A nanobody against a bacterial PD-(D/E)XK nuclease superfamily protein

The surface this nanobody covers is mostly helical and rich in charged side chains, especially glutamates, with strand residues alongside. It belongs to the target, a bacterial protein of the PD-(D/E)XK nuclease superfamily, and the sequence shown may be just one domain. Every structure and outcome here is computed by modelling rather than measured.

Target: MLGLLLNLKDNYQIKSNRESGFGRYDIMIIPRNREKSGIIIEFKKISSNKEEALEKAAAEALEQIERKKYEQELLRIGVKRIIKVAIVFSGKKVKIREA

Starting nanobody: QVQLQESGGGLVQAGGSLRLSCAASGNSIVRYVMGWYRQAPGKERELVASISVSGDTKYADSVKGRFTISRDNAKNTVYLQMNSLKPEDTAVYYCAARLPGPTRYPLDDPRSYQYWGQGTQVTVSS

Predicted complex (target, then binder):
């Protein structure tokens, strides 16, 4: 585990942005080798465990990635492949959506 | 996958009103951006209005202040209230759905939308 985290640090720049008071968090994982994939992750925390609420929250997270134009930022610096991920937490439940 | 069926079109006199409905089936619309497009004979399909997952709305300039898009996720239905209708509003109106996320097309481009209804005719007579 620790060696995996250290390797990530050596090969990737990690930028994070947390919106205070909203329970939202953004991570960009930027490969130092631009031929490797960049990853954009939007995290959300919600209180409902209902599947419809988890689906809506995941879709809202992907809309947020769309609005913030993070993909355009990474393309501008030469990253060729970009993985976009929404991760929604509700207690111990997790919903993941990739775009 | 979601199937979309429009209703509420018809013939109406200028200045009149119509309310279009788009009933969705096969999947919940909760996670989709929903839109209304229209196509007049000989013209390209154009955005009329869209409503995001979170409820934000966007309108074509030609319909601002006259048309209102809304969604009712509990009824799995999207609406277009059309007031102060003009003959130039005559077209086939289509309901459309897309998943949120970056696309290679502009977001109002019809090619950004994955699911389409069969359309309902709106005819506005003078």
């Amino acid at each position: 585990m620790l060696g995996l985290l250290l390797n990530l640090k050596d090969n990737y720049q990690i930028k994070s942005n947390r919106e205070s008071g909203f329970g939202r968090y953004d991570i960009m994982i930027i490969p130092r080798n631009r031929e490797k994939s960049g990853i954009i992750i939007e995290f959300k925390k919600i209180s409902s465990n209902k599947e419809e609420a988890l689906e809506k929250a995941a879709a809202e997270a992907l809309e947020q990635i769309e609005r913030k134009k993070y993909e355009q930022e990474l393309l501008r610096i030469g990253v060729k492949r970009i993985i976009k991920v929404a991760i929604v937490f509700s207690g111990k439940k997790v919903k993941i959506r990739e775009a | 996958q979601v199937q979309l069926q429009e209703s509420g079109g018809g013939l109406v006199q200028a200045g009149g009103s119509l309310r279009l409905s788009c009933a969705a089936s096969g999947n919940s619309i909760v996670r989709y951006v929903m839109g209304w497009y229209r196509q007049a004979p000989g013209k390209e399909r154009e955005l009329v209005a869209s409503i995001s997952v979170s409820g934000d709305t966007k309108y074509a300039d030609s319909v601002k202040g006259r048309f209102t898009i809304s969604r009712d996720n509990a009824k799995n239905t999207v609406y277009l209230q059309m007031n102060s209708l003009k003959p130039e509003d005559t077209a086939v109106y289509y309901c459309a759905a897309r998943l949120p996320g970056p696309t290679r097309y502009p977001l109002d481009d019809p090619r950004s939308y994955q699911y389409w209804g069969q359309g309902t005719q709106v005819t506005v007579s003078s």

Residues are numbered sequentially along each chain, without an antibody numbering scheme. At the outset, the binder's CDR1 loop lies near target Glu52, Glu55 and Lys56, CDR2 runs from Ala59 to Arg67, and CDR3 reaches Glu66 and Lys84. Every change is made in the binder, and each mutant is compared with the reference, the best design so far.

1. Would ordering leucine in place of Val53 and proline in place of Gly101 give me a better predicted binder? Result: No, a far worse one. In the reference, Val53 of CDR2 rests on target Ala59, Glu60 and Glu63, while Gly101 of CDR3 grazes Glu66. The mutant has no reliable placement. Leucine reaches farther and proline restricts the backbone, so either could disturb the fit.

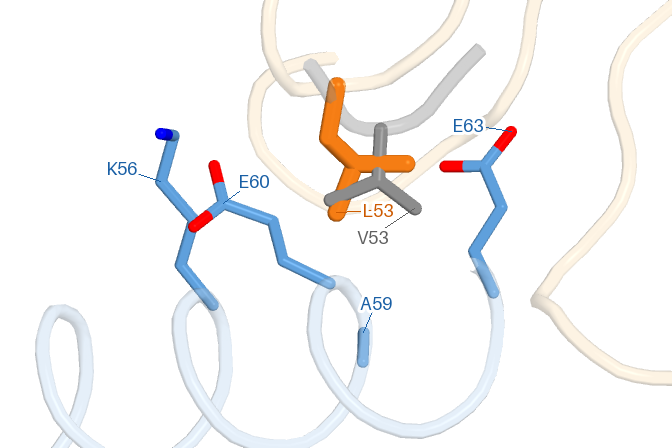
Leucine replaces Val53 near target Lys56, Ala59, Glu60 and Glu63, with the old side chain gray, the new one orange and target residues blue. Throughout, dashed lines are the polar contacts of just the one model drawn; some don't hold up in repeat predictions, and the text doesn't count them.

2. Would threonine in place of Ser28 and tyrosine in place of Ser52 be expected to help or hurt the interaction? Result: Help. Ser52 in CDR2 only brushes target Glu63 and Arg67, but the tyrosine lies against both, and binder Ser54 gains a hydrogen bond to Glu63. An aromatic ring can cover the carbon stems of such charged residues. In CDR1, Ser28 skims target Glu52 and Thr28 makes no lasting contact. Tyrosine is the likelier contributor, though it is not tested alone. This mutant becomes the reference.

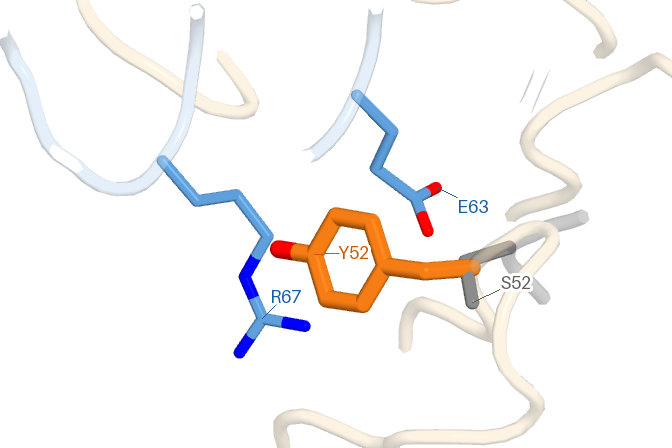
Tyrosine replaces Ser52 beside target Glu63 and Arg67.

3. Is the mutant with isoleucine in place of Arg31 and alanine in place of Gly101 predicted to bind more strongly or more weakly? Result: Much more weakly. Arg31 in CDR1 forms a salt bridge with target Glu55, although it also sits near the like-charged Arg97. Isoleucine removes that charge, and alanine adds a methyl group close to target Leu62 and Glu66. With no dependable pose, their effects cannot be separated.

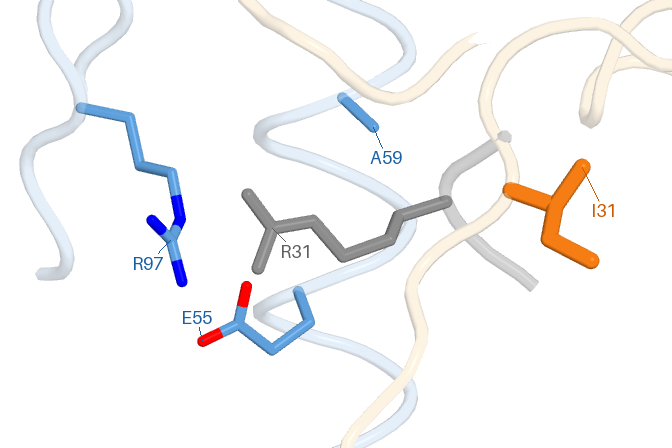
Isoleucine replaces Arg31 near target Glu55, Ala59 and Arg97, with the mutant laid onto the reference pose.

4. Imagine the reference with serine in place of both Tyr52 and Asp56. How would its predicted affinity compare? Result: Far lower. These CDR2 residues both meet target Arg67, Tyr52 by packing and Asp56 through a salt bridge, and the mutant finds no settled position. The starting design docks with Ser52, which suggests that losing the aspartate matters too.

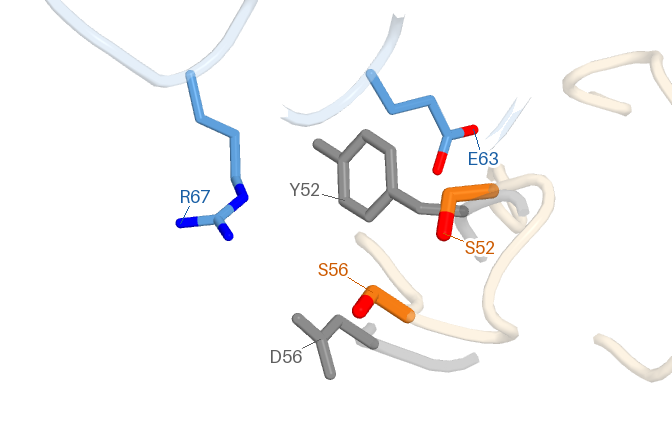
Serines replace Tyr52 and Asp56 near target Glu63 and Arg67.

5. Should I expect a better binder with isoleucine in place of Val53 and threonine in place of Gly101? Result: No, a worse one. Ile53 keeps valine's contacts and adds a backbone hydrogen bond to target Lys56, while Thr101 only grazes Glu66 and Ala99. Elsewhere, binder Arg31 loses its salt bridge to Glu55 and Ser54 loses a hydrogen bond to Glu63. The added bulk may shift the loops.

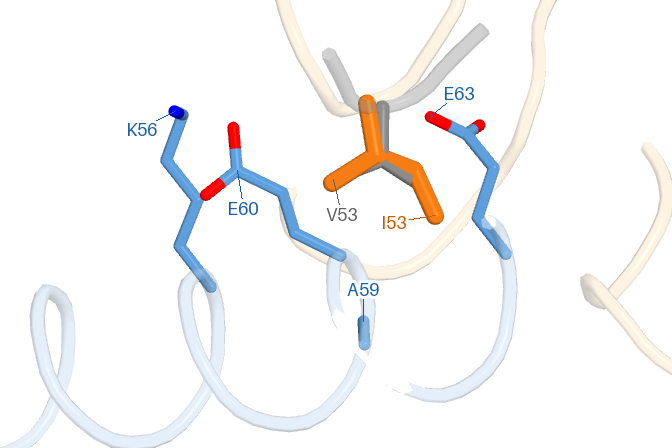
Isoleucine replaces Val53 beside target Lys56, Ala59, Glu60 and Glu63.

6. Would histidine in place of Val53 and asparagine in place of Leu107 help or hurt the modelled interaction? Result: Hurt, badly. Val53 covers the patch around target Ala59, and Leu107 in CDR3 leans on Glu66. Both changes make a hydrophobic contact polar, which may suit those spots poorly, but no trustworthy pose emerges to check this.

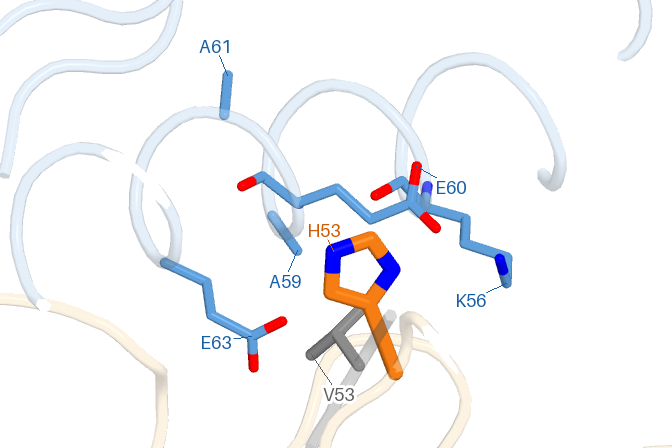
Histidine replaces Val53 near target Lys56, Ala59, Glu60 and Glu63, with the mutant overlaid on the reference pose.

7. With tryptophan in place of Arg31 and arginine in place of Tyr52, is predicted binding stronger or weaker? Result: Much weaker. Tryptophan cannot reproduce the salt bridge to target Glu55, and arginine brings positive charge to where the tyrosine lies on target Arg67. Repulsion is plausible, though the mutant's placement is too uncertain to show it.

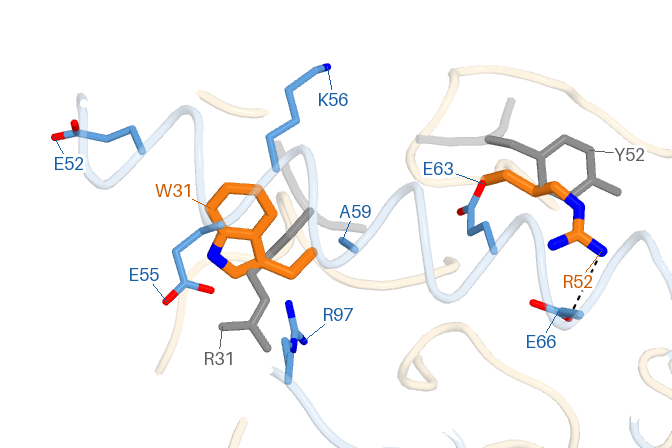
Tryptophan replaces Arg31 and arginine replaces Tyr52, with target Glu55, Glu63, Glu66 and Arg97 among the residues drawn.

8. Picture a version differing only by leucine in place of Val33 and glutamate in place of Tyr52. How would its computed affinity compare? Result: Far below the reference. Val33 in CDR1 just reaches target Glu63, and Tyr52 lies across Glu63 and Arg67. A glutamate might attract the arginine but repel Glu63, and leucine needs extra room. No clear pose remains to tell these apart.

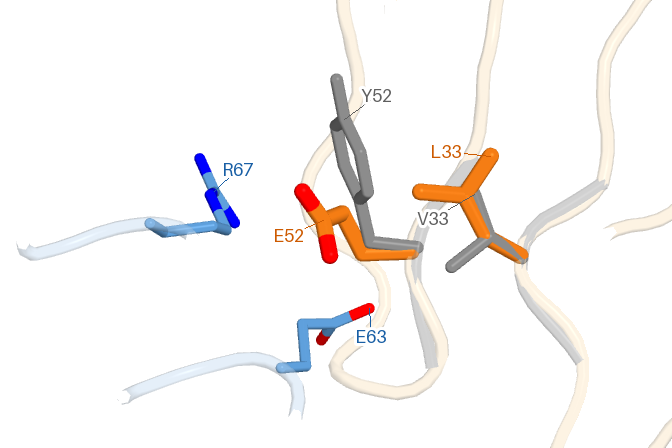
Glutamate replaces Tyr52 and leucine replaces Val33 near target Glu63 and Arg67, shown on the reference pose.

9. Would ordering threonine in place of Arg31 and asparagine in place of Tyr52 get me a better predicted binder? Result: No, a worse one. Thr31 trades the salt bridge for packing against target Glu55 and Ala59. Asn52 still meets Glu63 but no longer covers Arg67, and binder Val53 loses touch with Glu60. The shorter side chains appear to cover this helix less well.

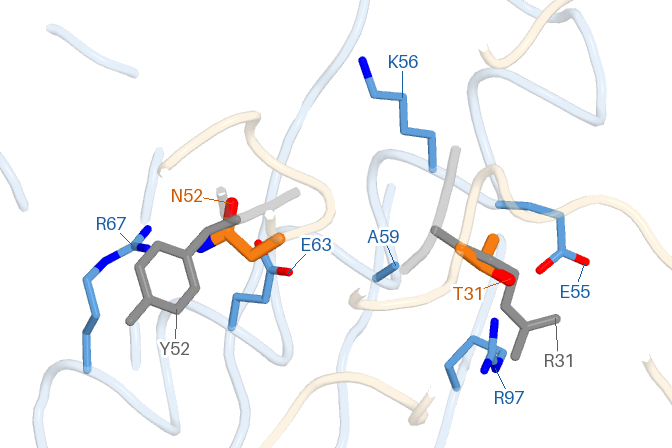
Threonine replaces Arg31 and asparagine replaces Tyr52 near target Glu55, Ala59, Glu63 and Arg67.

10. Are phenylalanine in place of Arg98 and histidine in place of Gly101 likely to help or hurt, by prediction? Result: Hurt, severely. Arg98 in CDR3 pairs with target Glu66, which an uncharged ring cannot do. Histidine adds another ring where glycine passes close to target Leu62 and Glu66. Lost charge or crowding could each explain why the mutant has no definite pose.

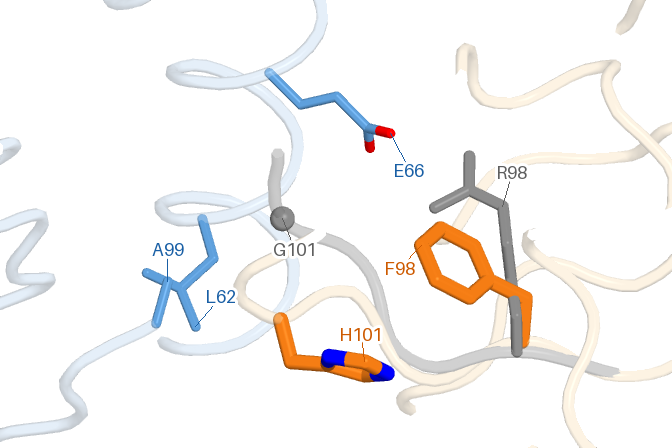
Histidine replaces Gly101 and phenylalanine replaces Arg98 near target Leu62, Glu66 and Ala99, overlaid on the reference pose.

11. Is the mutant with tryptophan in place of both Arg31 and Ser54 modelled as a stronger or weaker binder? Result: Far weaker. In the reference, Arg31 pairs with target Glu55, and Ser54 hydrogen-bonds to Glu63 through both backbone and side chain. Two large rings may be hard to accommodate at these polar contacts, and the mutant cannot be placed with confidence.

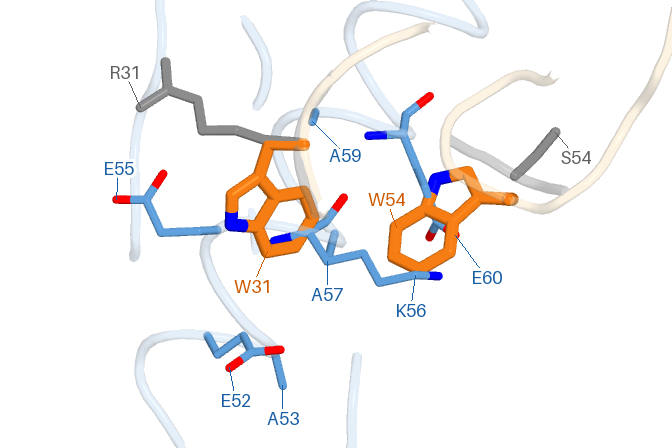
Tryptophans replace Arg31 and Ser54 near target Glu52, Glu55, Lys56 and Glu60, shown on the reference pose.

12. Suppose the only differences are tyrosine in place of Val30 and alanine in place of Val53. What happens to predicted affinity? Result: It falls sharply. Val30 in CDR1 sits against target Glu52 and Lys56, and Val53 against Ala59, Glu60 and Glu63. Tyrosine could overfill the first site and alanine underfill the second, but there is no reliable pose to confirm either.

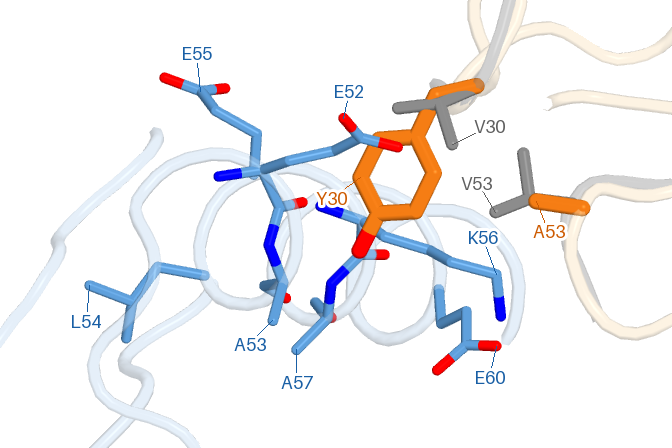
Alanine replaces Val53 and tyrosine replaces Val30 near target Glu52, Lys56 and Glu60, laid onto the reference pose.

13. Would I get a better predicted binder from glutamine in place of Arg98 and leucine in place of Gly101? Result: No, a worse one. Glutamine can form hydrogen bonds but lacks the charge that pairs Arg98 with target Glu66. Leucine puts bulk near that same glutamate and Leu62. The docking is uncertain, so neither change can be singled out.

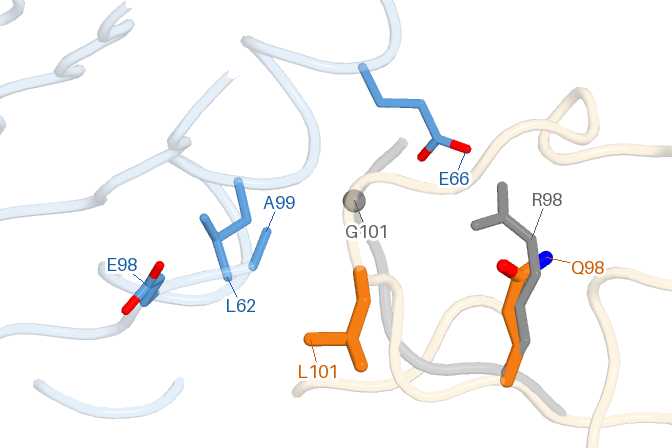
Leucine replaces Gly101 and glutamine replaces Arg98 near target Leu62, Glu66, Glu98 and Ala99, overlaid on the reference pose.

14. Would arginine in place of Tyr52 and asparagine in place of Ser54 help or hurt the computed interaction? Result: Hurt. Arg52 keeps the packing on target Glu63 and gains a salt bridge to Glu66, but brings like charge near Arg67. Asn54 rests on Glu60 and keeps only the backbone hydrogen bond to Glu63. The new salt bridge apparently does not repay these costs.

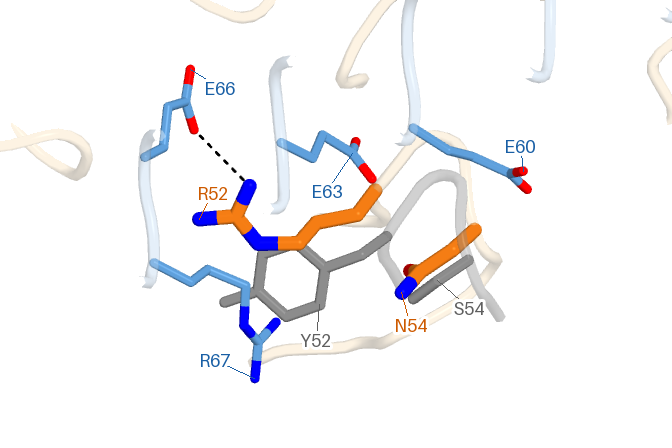
Arginine replaces Tyr52 and asparagine replaces Ser54 beside target Glu60, Glu63, Glu66 and Arg67.

15. Is the mutant with isoleucine in place of Val30 and threonine in place of Pro102 predicted to bind more strongly or more weakly? Result: Much more strongly. Ile30 meets target Glu52 and Lys56 as valine does, with one more carbon. In CDR3, Pro102 lies against target Glu66, Glu71 and Lys84, whereas Thr102 only skims Glu66. Binder Gly101 gains a backbone hydrogen bond to Lys84, while Arg31 loses its salt bridge to Glu55. Removing proline may let the loop settle differently, but the contacts do not fully explain so large a gain, and neither change is isolated. This mutant becomes the reference.

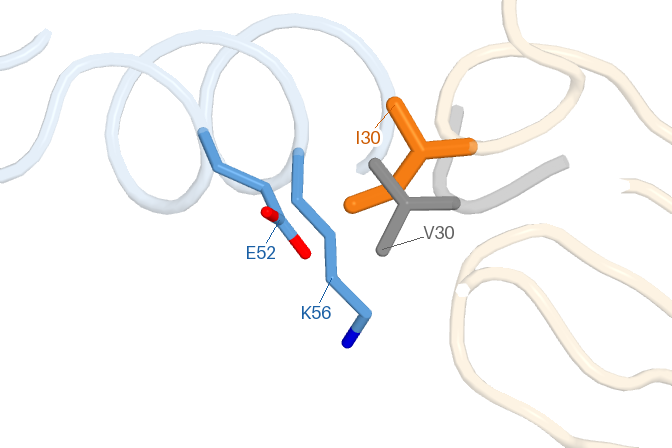
Isoleucine replaces Val30 beside target Glu52 and Lys56.

16. Imagine this reference with tryptophan in place of Val53 and serine in place of Gly101. How would its expected affinity compare? Result: Far lower. Tryptophan is much bulkier than the valine beside target Ala59. Gly101 now makes backbone hydrogen bonds to target Glu66 and Lys84, which may need a shape that glycine adopts most easily. The mutant has no convincing pose.

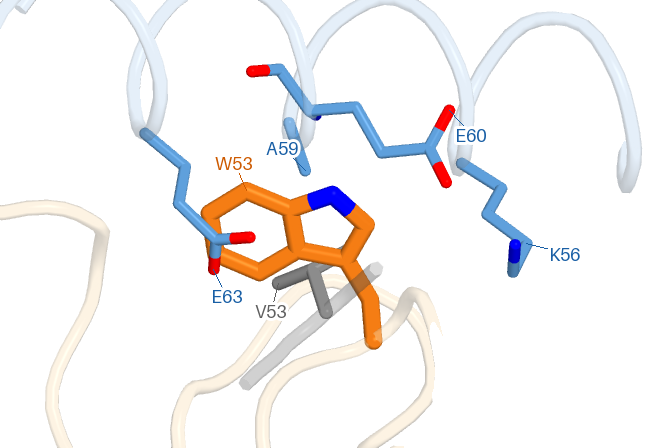
Tryptophan replaces Val53 near target Lys56, Ala59, Glu60 and Glu63, shown on the reference pose.

The best design overall is mutant 15, which carries Thr28, Ile30, Tyr52 and Thr102. It is predicted to bind far better than the starting nanobody, with moderate confidence in the modelled interface.

Final nanobody: QVQLQESGGGLVQAGGSLRLSCAASGNTIIRYVMGWYRQAPGKERELVASIYVSGDTKYADSVKGRFTISRDNAKNTVYLQMNSLKPEDTAVYYCAARLPGTTRYPLDDPRSYQYWGQGTQVTVSS

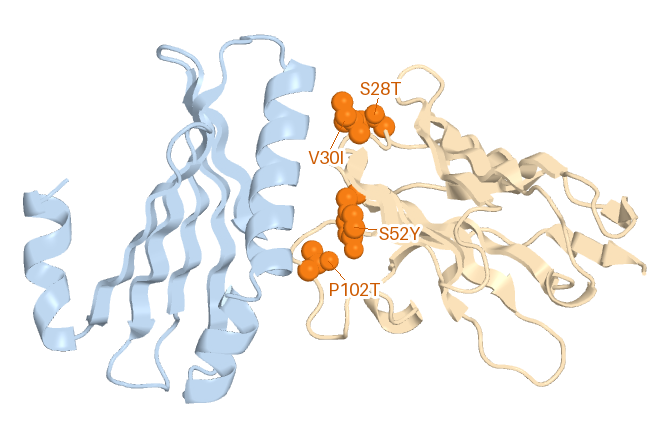
The whole final complex shows the target in pale blue and the binder in pale orange, with side chains that differ from the start as orange spheres.

For this target, the predictions favor compact hydrophobic side chains along the helix: binder Ile30 on Glu52 and Lys56, Val53 and Pro100 around Ala59 and Glu63, and Leu107 on Glu66. They favor an aromatic Tyr52 across target Glu63 and Arg67, with a small, polar Ser54 bonding to Glu63. Opposite charges complete the interface, pairing binder Asp56 with Arg67, Arg98 with Glu66, and Arg104 with Glu71, where it also rests on Leu75. The binder's Gly101 offers its backbone to Glu66 and Lys84, with threonine following it in the best design.

The predictions argue against replacing binder Val53 or Gly101, putting a charged or small residue at 52, or removing the charges at 56 and 98. Every mutant replacing Arg31 also fares worse, although the best design does without its salt bridge. All the changes come in pairs, so these preferences are inferences, firmest where several different replacements point the same way.